Side-chain requirements of a minibinder against a DUF177 domain-containing protein

A leucine on one strand of the target, a DUF177 domain-containing protein from Acidobacteriota, plays a double part at the binding site. Its backbone hydrogen-bonds to the starting 68-residue minibinder, while its side chain meets hydrophobic groups from the binder's strands and second helix.

Target sequence: MLRIALELADTEPVDFRQELSLPEGVGGEDVLAWEPVYFAGRLKKSGSGYAVVGTVSGRGHLRCVRCLGEFEFAFEERFSVQMLPLALAPQEEEVQLTRKDLDVRFYSEPVLDLLELACEQVELALPVKPLCREDCLGLCPRCGADLNQGACGCPPEVDERWHKLLDFRPVS

Starting binder: QRRFVLRYKRSENKFIYARNGELSPDDEDLVEVSNEEDVDEFVEENFPEEPERREGRKLRLLMLRLLR

Predicted structure:
């Protein structure tokens, strides 16, 4: 069961615990594959809508954006989402976004889709720029050699002329 | 010290923000965000490192949802 009718939480909270296989494409082109994801939480009635709190954890195989090498990424994240009916969404012409808006989700169908929510939480766990390690040196811009395995024979990319230009700044 | 100032303009289906954290009367200081590439640039510029990356990703999802 991957879909929970929100009204089931009207009388008592609904607990869920699922092992999920994510569809292809979650996390974009830098994600090569996901291992099964563990998704657990609680749906409860909250104000004019519902609150969903829980955890998502798992492992993925990502591509480093600097050296393009494959590496394993492990994550465990807690989440909290407020679900409100779409009719309560702001309708003003200009809406200022605040931190409170980041965890609000508006629904038209009164259903919690566990796979959909899990995919969103997995994408939130991803680093902005996946790196195999923090100090990854990446590829040589001239020959494409993996600099983590040692220097290549190419001349330095940042030449000495550029350093002299950086020293020239107006003082005022 | 200040929260970011980001506004969605519904009829134009775009966001605007000011790099200094205040909406300026000078339109040249405002940055428009109207597509996924613009959103990614905004998030990368304003949430470049941990611990801010999760908030940046949440904001990215919210912005892309509104731009539809």
């Amino acid at each position: 069961m991957l879909r929970i009718a929100l009204e089931l939480a009207d009388t008592e909270p609904v607990d869920f615990r699922q092992e999920l296989s994510l569809p292809e494409g979650v996390g974009g082109e830098d994600v090569l594959a996901w291992e099964p994801v563990y998704f657990a939480g609680r749906l409860k009635k909250s104000g004019s809508g519902y609150a969903v709190v829980g955890t998502v954890s798992g492992r993925g195989h990502l591509r480093c954006v600097r050296c393009l090498g494959e590496f394993e990424f492990a994550f465990e994240e807690r989440f909290s989402v407020q679900m409100l009916p779409l009719a309560l969404a702001p309708q003003e012409e200009e809406v200022q976004l605040t931190r409170k808006d980041l965890d609000v989700r508006f629904y038209s169908e009164p259903v919690l889709d566990l796979l959909e929510l899990a995919c969103e939480q997995v994408e939130l766990a991803l680093p902005v720029k996946p790196l195999c390690r923090e100090d990854c040196l990446g590829l040589c811009p001239r020959c494409g050699a993996d600099l983590n395995q040692g220097a290549c024979g190419c001349p330095p990319e940042v030449d000495e002329r550029w350093h002299k230009l950086l020293d020239f700044r107006p003082v005022s | 010290q200040r929260r970011f100032v980001l506004r969605y303009k519904r009829s134009e289906n775009k966001f605007i923000y000011a790099r200094n954290g205040e909406l300026s009367p000078d339109d040249e200081d405002l940055v428009e965000v109207s597509n996924e590439e613009d959103v990614d640039e905004f998030v990368e510029e304003n949430f470049p490192e941990e611990p801010e990356r999760r908030e940046g990703r949440k904001l990215r999802l919210l912005m892309l949802r509104l731009l539809r």

All structures and outcomes described here are computed predictions, and none has been tested by experiment.

That leucine is Leu97. The binder's first strand pairs with it and with target Val95, the following loop meets target Pro90 to Glu93, and the second helix lies across target Leu102 and Leu124, among several acidic side chains. Below, residues numbered up to 68 are the binder's, and higher numbers are the target's. Each mutant is made from, and compared with, the best design so far, called the working design.

1. The first mutant changes isoleucine 16 to lysine, phenylalanine 47 to tyrosine and arginine 54 to methionine. Of the old residues, only Arg54, on the second helix, steadily touches the target, hydrogen-bonding to the Arg78 backbone. Predicted binding after these swaps is worse than that of the starting design. Met54 rests against target Leu124, while the other new residues make no lasting contact. Methionine cannot replace arginine as a hydrogen-bond donor, which may contribute to the loss.

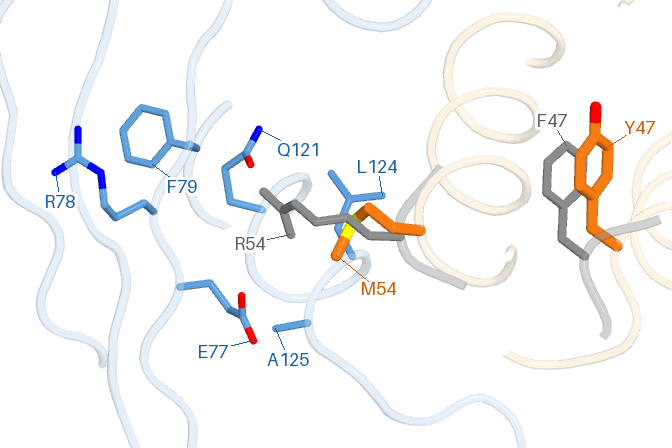
Arginine 54 to methionine and phenylalanine 47 to tyrosine, with old side chains gray, new ones orange, and target residues including Glu77, Arg78 and Leu124 blue. Only one of the repeated predictions is pictured each time, with dashes for its possible hydrogen bonds; the text follows the consensus of the predictions, so the two can differ.

2. This mutant changes arginine 10 to asparagine, isoleucine 16 to glycine and lysine 58 to glutamate. Loop residue Arg10 hydrogen-bonds to the backbone of target Pro90 and Glu92, helical Lys58 forms a salt bridge with Asp103, and Ile16 has no steady partner. The predicted effect is to weaken binding greatly. No reliable bound arrangement emerges, so new contacts cannot be assigned. Repulsion between Glu58 and Asp103, the shorter reach of asparagine and a strand loosened by glycine are all plausible causes.

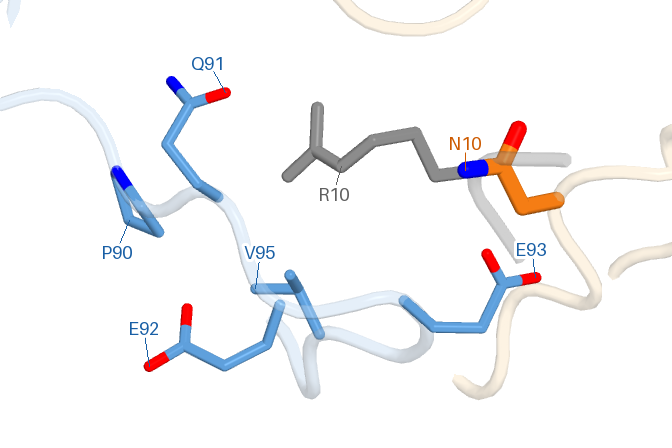
Arginine 10 to asparagine, with the mutant laid onto the earlier design's pose beside target Pro90 to Glu93.

3. The swaps are arginine 3 to asparagine, phenylalanine 4 to tryptophan and leucine 23 to proline. On the first strand, Arg3 and Phe4 only graze target Gln96 and Leu97, respectively; loop residue Leu23 makes no steady contact. So altered, the binder is predicted to bind more readily, and it becomes the working design. Trp4 lies against target Thr98, Arg99 and Leu102, whereas Asn3 and Pro23 find no stable partner. The larger ring probably covers surface that phenylalanine cannot reach, although its contribution is not isolated.

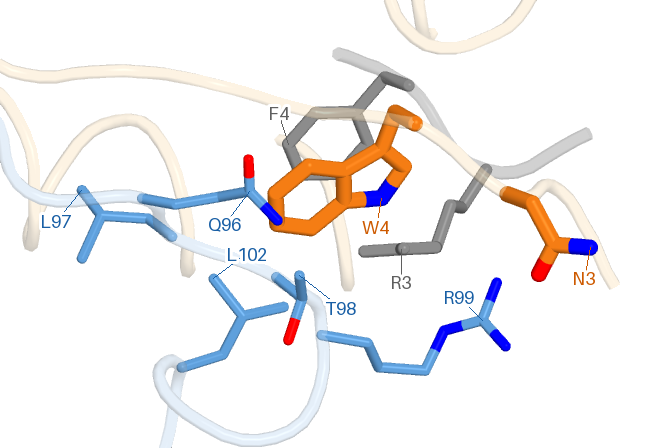
Phenylalanine 4 to tryptophan and arginine 3 to asparagine, with target Gln96 to Arg99 and Leu102.

4. This mutant changes leucine 6 to phenylalanine, arginine 7 to lysine and arginine 65 to tryptophan. Leu6 sits against target Leu97, while Arg7 and Arg65 form salt bridges with Glu94 and Glu120, respectively. The model suggests that the swaps leave affinity far lower than before. Phe6 and Lys7 keep those strand contacts, but Trp65 exchanges its salt bridge for contact with target Phe106. The lost charge pair is a likely cost, and a ring may also fit less well at position 6.

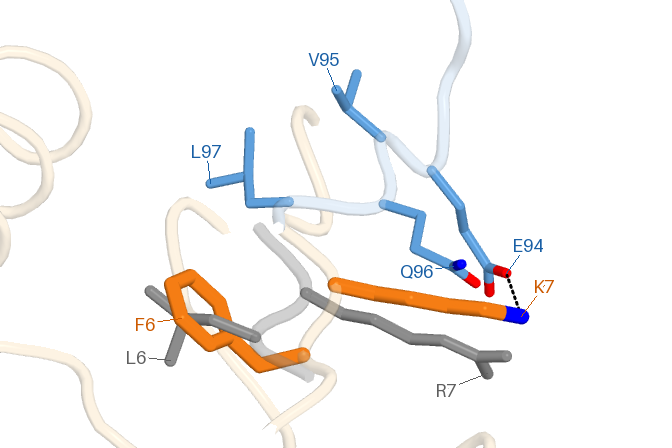
Arginine 7 to lysine and leucine 6 to phenylalanine, with target Glu94 to Leu97.

5. On the second helix, the swaps are arginine 54 to serine and arginine 57 to isoleucine. In the working design, Arg54 pairs with target Glu77 and the Arg78 backbone, and Arg57 hydrogen-bonds to the backbone of Leu124 and Leu126. Computed binding is far worse than that of the working design. Ser54 scarcely reaches Leu124, and Ile57 leans on Glu123 and Leu124 without hydrogen bonds. This region appears to favor long hydrogen-bond donors.

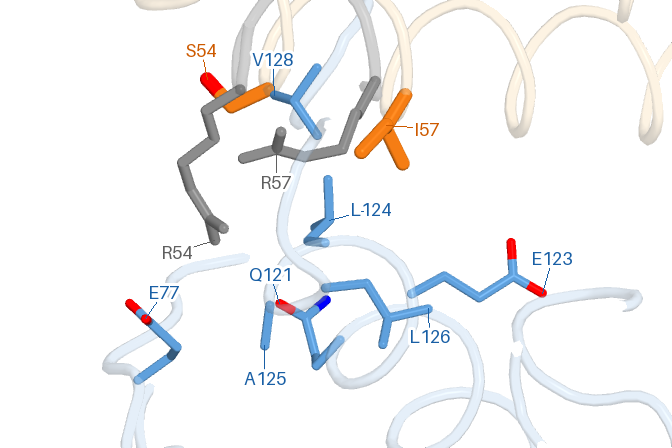
Arginine 57 to isoleucine and arginine 54 to serine, with target Glu77, Glu123, Leu124 and Leu126.

6. This mutant changes leucine 6 to tyrosine, arginine 57 to methionine and leucine 61 to aspartate. Leu6 touches target Leu97, Arg57 bonds to the backbone around Leu124, and Leu61 covers Glu120 and Leu124. In the model, the swaps weaken binding sharply. Tyr6 retains the backbone bond but not the packing, Met57 makes only glancing contact, and Asp61 pairs with target Arg105. The new salt bridge apparently cannot repay the lost hydrophobic contact and hydrogen bonds.

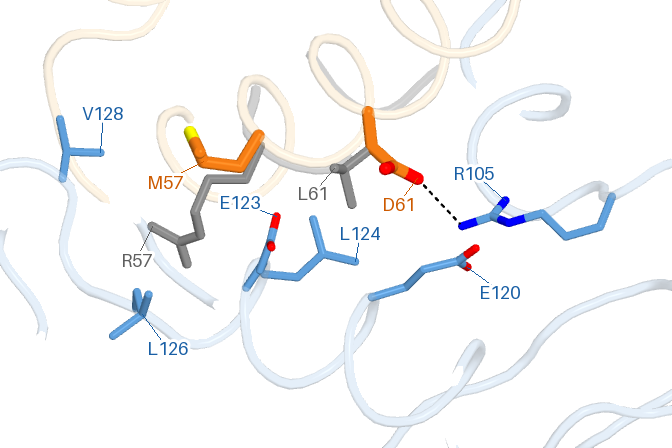
Arginine 57 to methionine and leucine 61 to aspartate, with target Arg105, Glu120, Leu124 and Leu126.

7. The swaps are arginine 53 to histidine, arginine 54 to glutamine and arginine 65 to glutamine. Arg53 touches target Val128, and the others form salt bridges with Glu77 and Glu120. With these changes, the binder is expected to bind less readily. His53 loses steady contact, Gln54 settles against Leu124, and Gln65 merely brushes Phe106. Removing positive charge opposite an acidic surface is the likely cost.

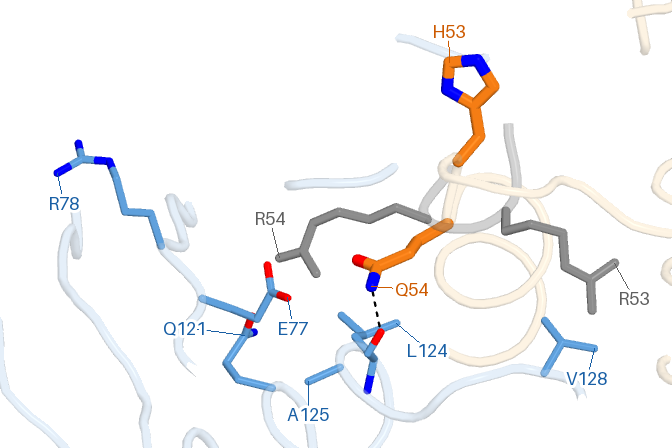
Arginine 54 to glutamine and arginine 53 to histidine, with target Glu77, Arg78, Leu124 and Val128.

8. This mutant changes arginine 10 to glutamate, arginine 60 to lysine and arginine 65 to glutamine. Arg10 holds the target's Pro90 to Glu93 loop, Arg65 pairs with Glu120, and Arg60 has no steady partner. Modelled affinity is left far lower than before. Glu10 keeps the main-chain bond to Glu93 but loses the hydrogen bonds to Pro90 and Glu92, and Gln65 trades its salt bridge for a bond to the Phe106 backbone. A carboxylate cannot donate to backbone carbonyls and probably suits this acidic loop poorly.

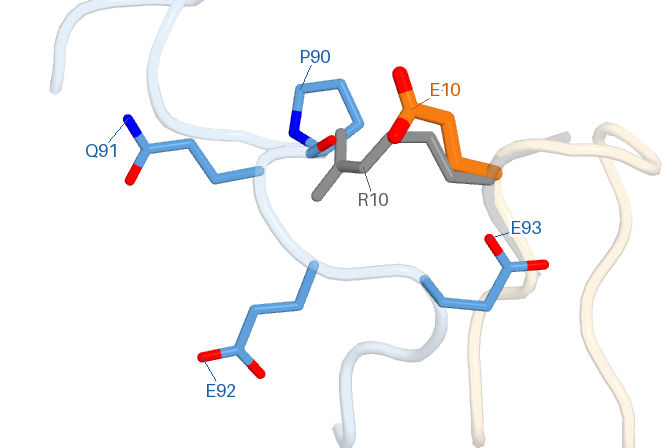
Arginine 10 to glutamate, with the old binder laid onto the new pose beside target Pro90 to Glu93.

9. The swaps are leucine 61 to isoleucine and leucine 62 to phenylalanine. Leu61 contacts target Glu120 and Leu124, and its helical neighbor touches Asp101. Predicted binding is much worse than that of the working design. Ile61 keeps the same partners and Phe62 reaches Leu97 and Leu102, but binder Glu55, Lys58 and Arg65 each lose some packing. Altered branching and added bulk may shift the seating of the helix.

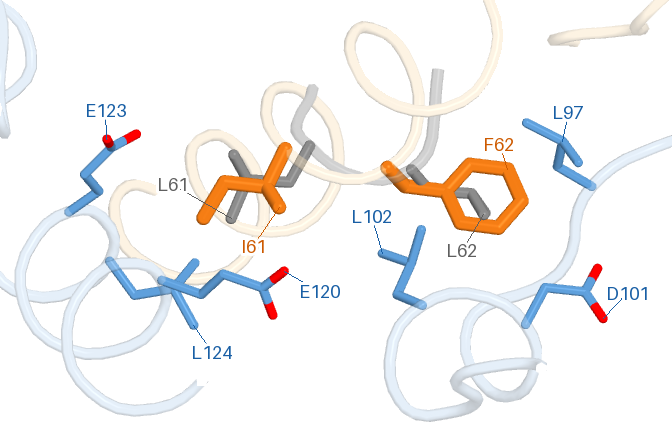
Leucine 62 to phenylalanine and leucine 61 to isoleucine, with target Leu97, Asp101, Leu102, Glu120 and Leu124.

10. This mutant changes arginine 10 to serine and lysine 58 to tyrosine. Arg10 bonds to the target loop, while Lys58 lies against Leu102 and Leu124 and pairs with Asp103. The computed effect is to weaken binding severely. The binder cannot be placed with confidence, so any explanation rests on the old contacts. Serine lacks arginine's reach, and tyrosine lacks lysine's flexible chain and charged tip; either difference could matter.

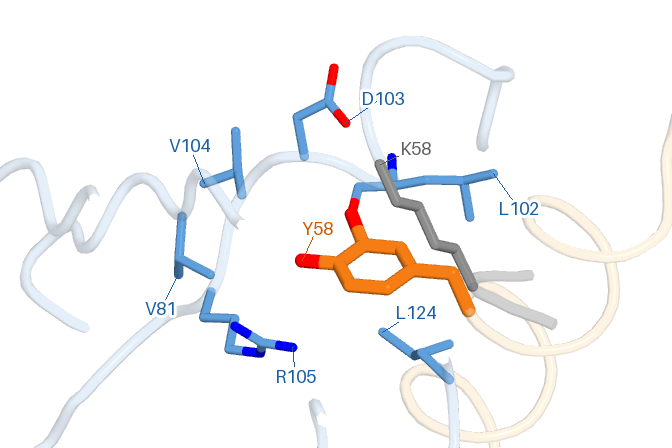
Lysine 58 to tyrosine, with target Leu102, Asp103, Arg105 and Leu124.

11. The swaps are aspartate 38 to glutamate and leucine 59 to isoleucine. Asp38, on the first helix, makes no steady contact, and Leu59 touches target Leu102. Carrying both, the binder is predicted to bind more readily, and it becomes the working design. Glu38 remains without a partner, Ile59 stays on Leu102, and binder Leu62 now joins it there. A closer fit around that leucine is plausible, although an indirect effect of Glu38 cannot be excluded.

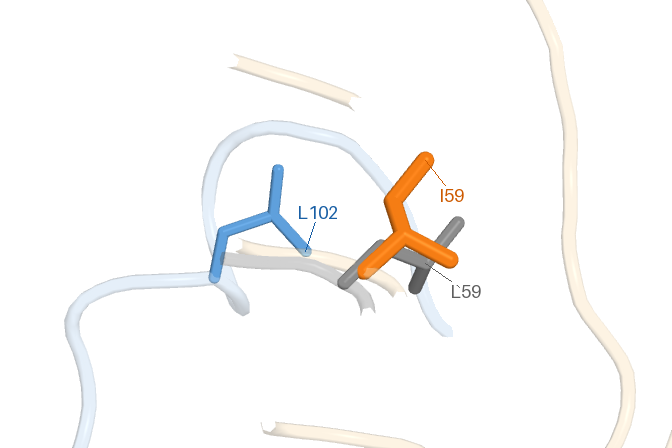
Leucine 59 to isoleucine, with target Leu102.

12. This mutant changes leucine 6 to valine and arginine 54 to serine. Leu6 meets target Leu97 through backbone and side chain, while Arg54 only skims Glu77 in this working design. The model puts affinity far lower than before. Val6 preserves both kinds of contact, Ser54 grazes Val128, and binder Arg53 and Arg65 lose their packing on Val128 and Arg105. The helix may be less well seated, but the contacts do not fully explain so large a loss.

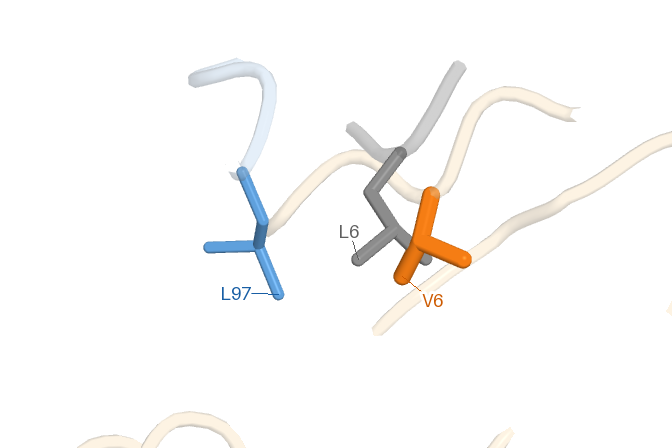
Leucine 6 to valine, with the old binder laid onto the new pose beside target Leu97.

13. The swaps are lysine 9 to asparagine, leucine 61 to glutamine and leucine 62 to tyrosine. Lys9 pairs with target Glu94, Leu61 touches Glu120 and Leu124, and Leu62 touches Leu97 and Leu102. Expected binding is far poorer than that of the working design. Asn9 loses the salt bridge, Gln61 adds hydrogen bonds to Glu120 and Glu123, and Tyr62 adds contact with Asp101, while binder Trp4 and Glu55 lose some packing. Polar or bulky groups probably disturb the fit against the target's leucines.

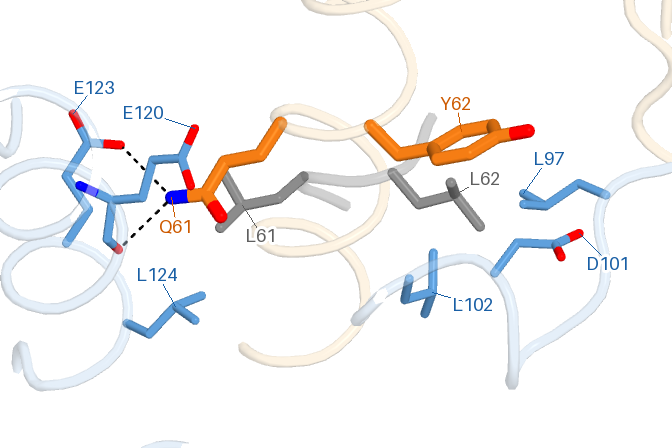
Leucine 61 to glutamine and leucine 62 to tyrosine, with target Leu97, Leu102, Glu120, Glu123 and Leu124.

14. This mutant changes tryptophan 4 to phenylalanine, lysine 9 to arginine and arginine 53 to aspartate. Trp4 covers target Thr98, Arg99 and Leu102, Lys9 pairs with Glu94, and Arg53 touches Val128. The swaps are predicted to weaken binding greatly. Arg9 preserves the salt bridge, but Phe4 retains only Arg99 and Asp53 has no steady contact. The result is consistent with a benefit from the larger ring, although added negative charge near an acidic surface may also count.

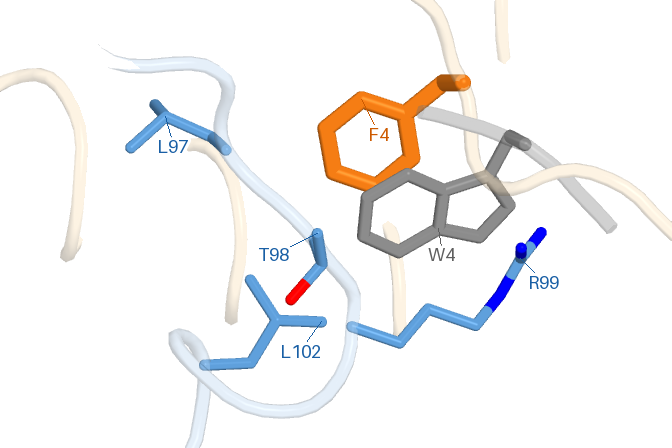
Tryptophan 4 to phenylalanine, with target Leu97, Thr98, Arg99 and Leu102.

15. The swaps are tyrosine 8 to phenylalanine, glutamate 45 to arginine and proline 48 to glycine. Tyr8 pairs through its backbone with target Val95; the others, on the first helix, make no steady contact. Thus changed, the binder is expected to bind more readily, and it becomes the working design. Phe8 keeps the backbone bond and no new contact appears, so the contacts do not explain the gain. A more positive net charge or an effect on the binder's fold is possible.

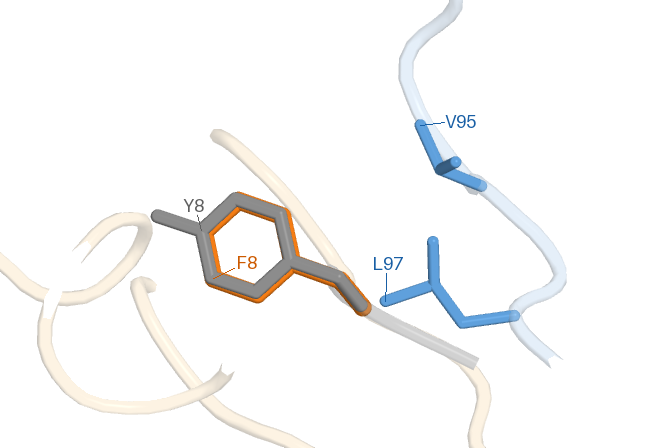
Tyrosine 8 to phenylalanine, with target Val95 and Leu97.

16. This mutant changes lysine 9 to arginine, glutamate 55 to isoleucine and leucine 61 to tyrosine. Lys9 touches target Glu94, Glu55 pairs with Arg99 and rests on Leu102, and Leu61 meets Leu124. The model suggests that the swaps leave affinity much lower than before. Arg9 forms a salt bridge with Glu94 and Tyr61 spreads over Glu120, Glu123 and Leu124, but Ile55 hardly reaches Arg99. The lost charge pair at position 55 and the bulk at 61 are both credible causes.

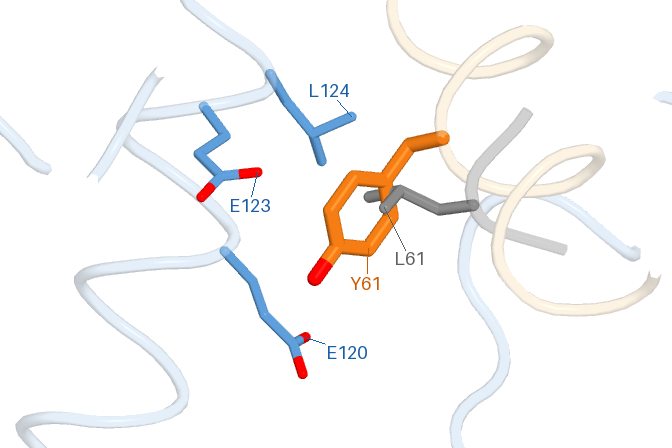
Leucine 61 to tyrosine, with target Glu120, Glu123 and Leu124.

The best design overall is mutant 15, which accumulates Asn3, Trp4, Phe8, Pro23, Glu38, Arg45, Gly48 and Ile59. Its interface is modelled with confidence, and it is predicted to bind far better than the starting design.

Final binder: QRNWVLRFKRSENKFIYARNGEPSPDDEDLVEVSNEEEVDEFVERNFGEEPERREGRKIRLLMLRLLR

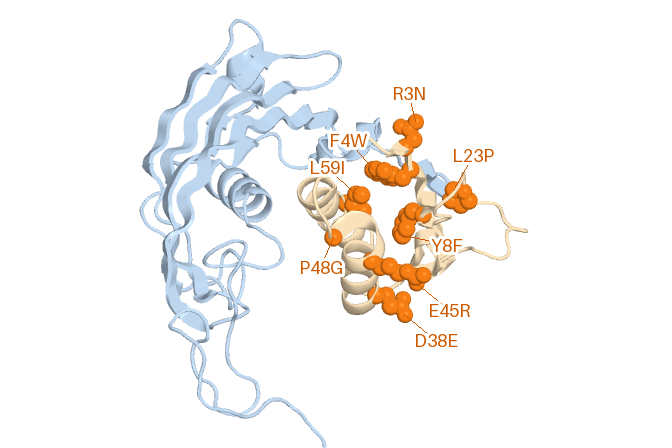
The whole final complex, with the target pale blue, the binder pale orange and side chains that differ from the start as orange spheres.

Because every mutant combines swaps, the preferences of individual positions remain inferences. The predictions favor a binder strand that pairs through positions 6 and 8 with target Leu97 and Val95. They favor tryptophan at 4, leucine at 6, a positive residue at 7 facing Glu94, and arginine at 10 to donate hydrogen bonds to the target loop.

On the second helix, they favor aliphatic Ile59, Leu61 and Leu62 against target Leu97, Leu102 and Leu124. Around this patch, binder Arg54, Lys58 and Arg65 pair with target Glu77, Asp103 and Glu120, binder Glu55 pairs with Arg99, and Arg53 and Arg57 reach the target loop from Leu126 to Val128. The predictions disfavor removing or reversing these charges, shortening the side chain at 10, and replacing the leucines at 6, 61 and 62 with aromatic, polar or beta-branched residues, even where the replacement makes new contacts.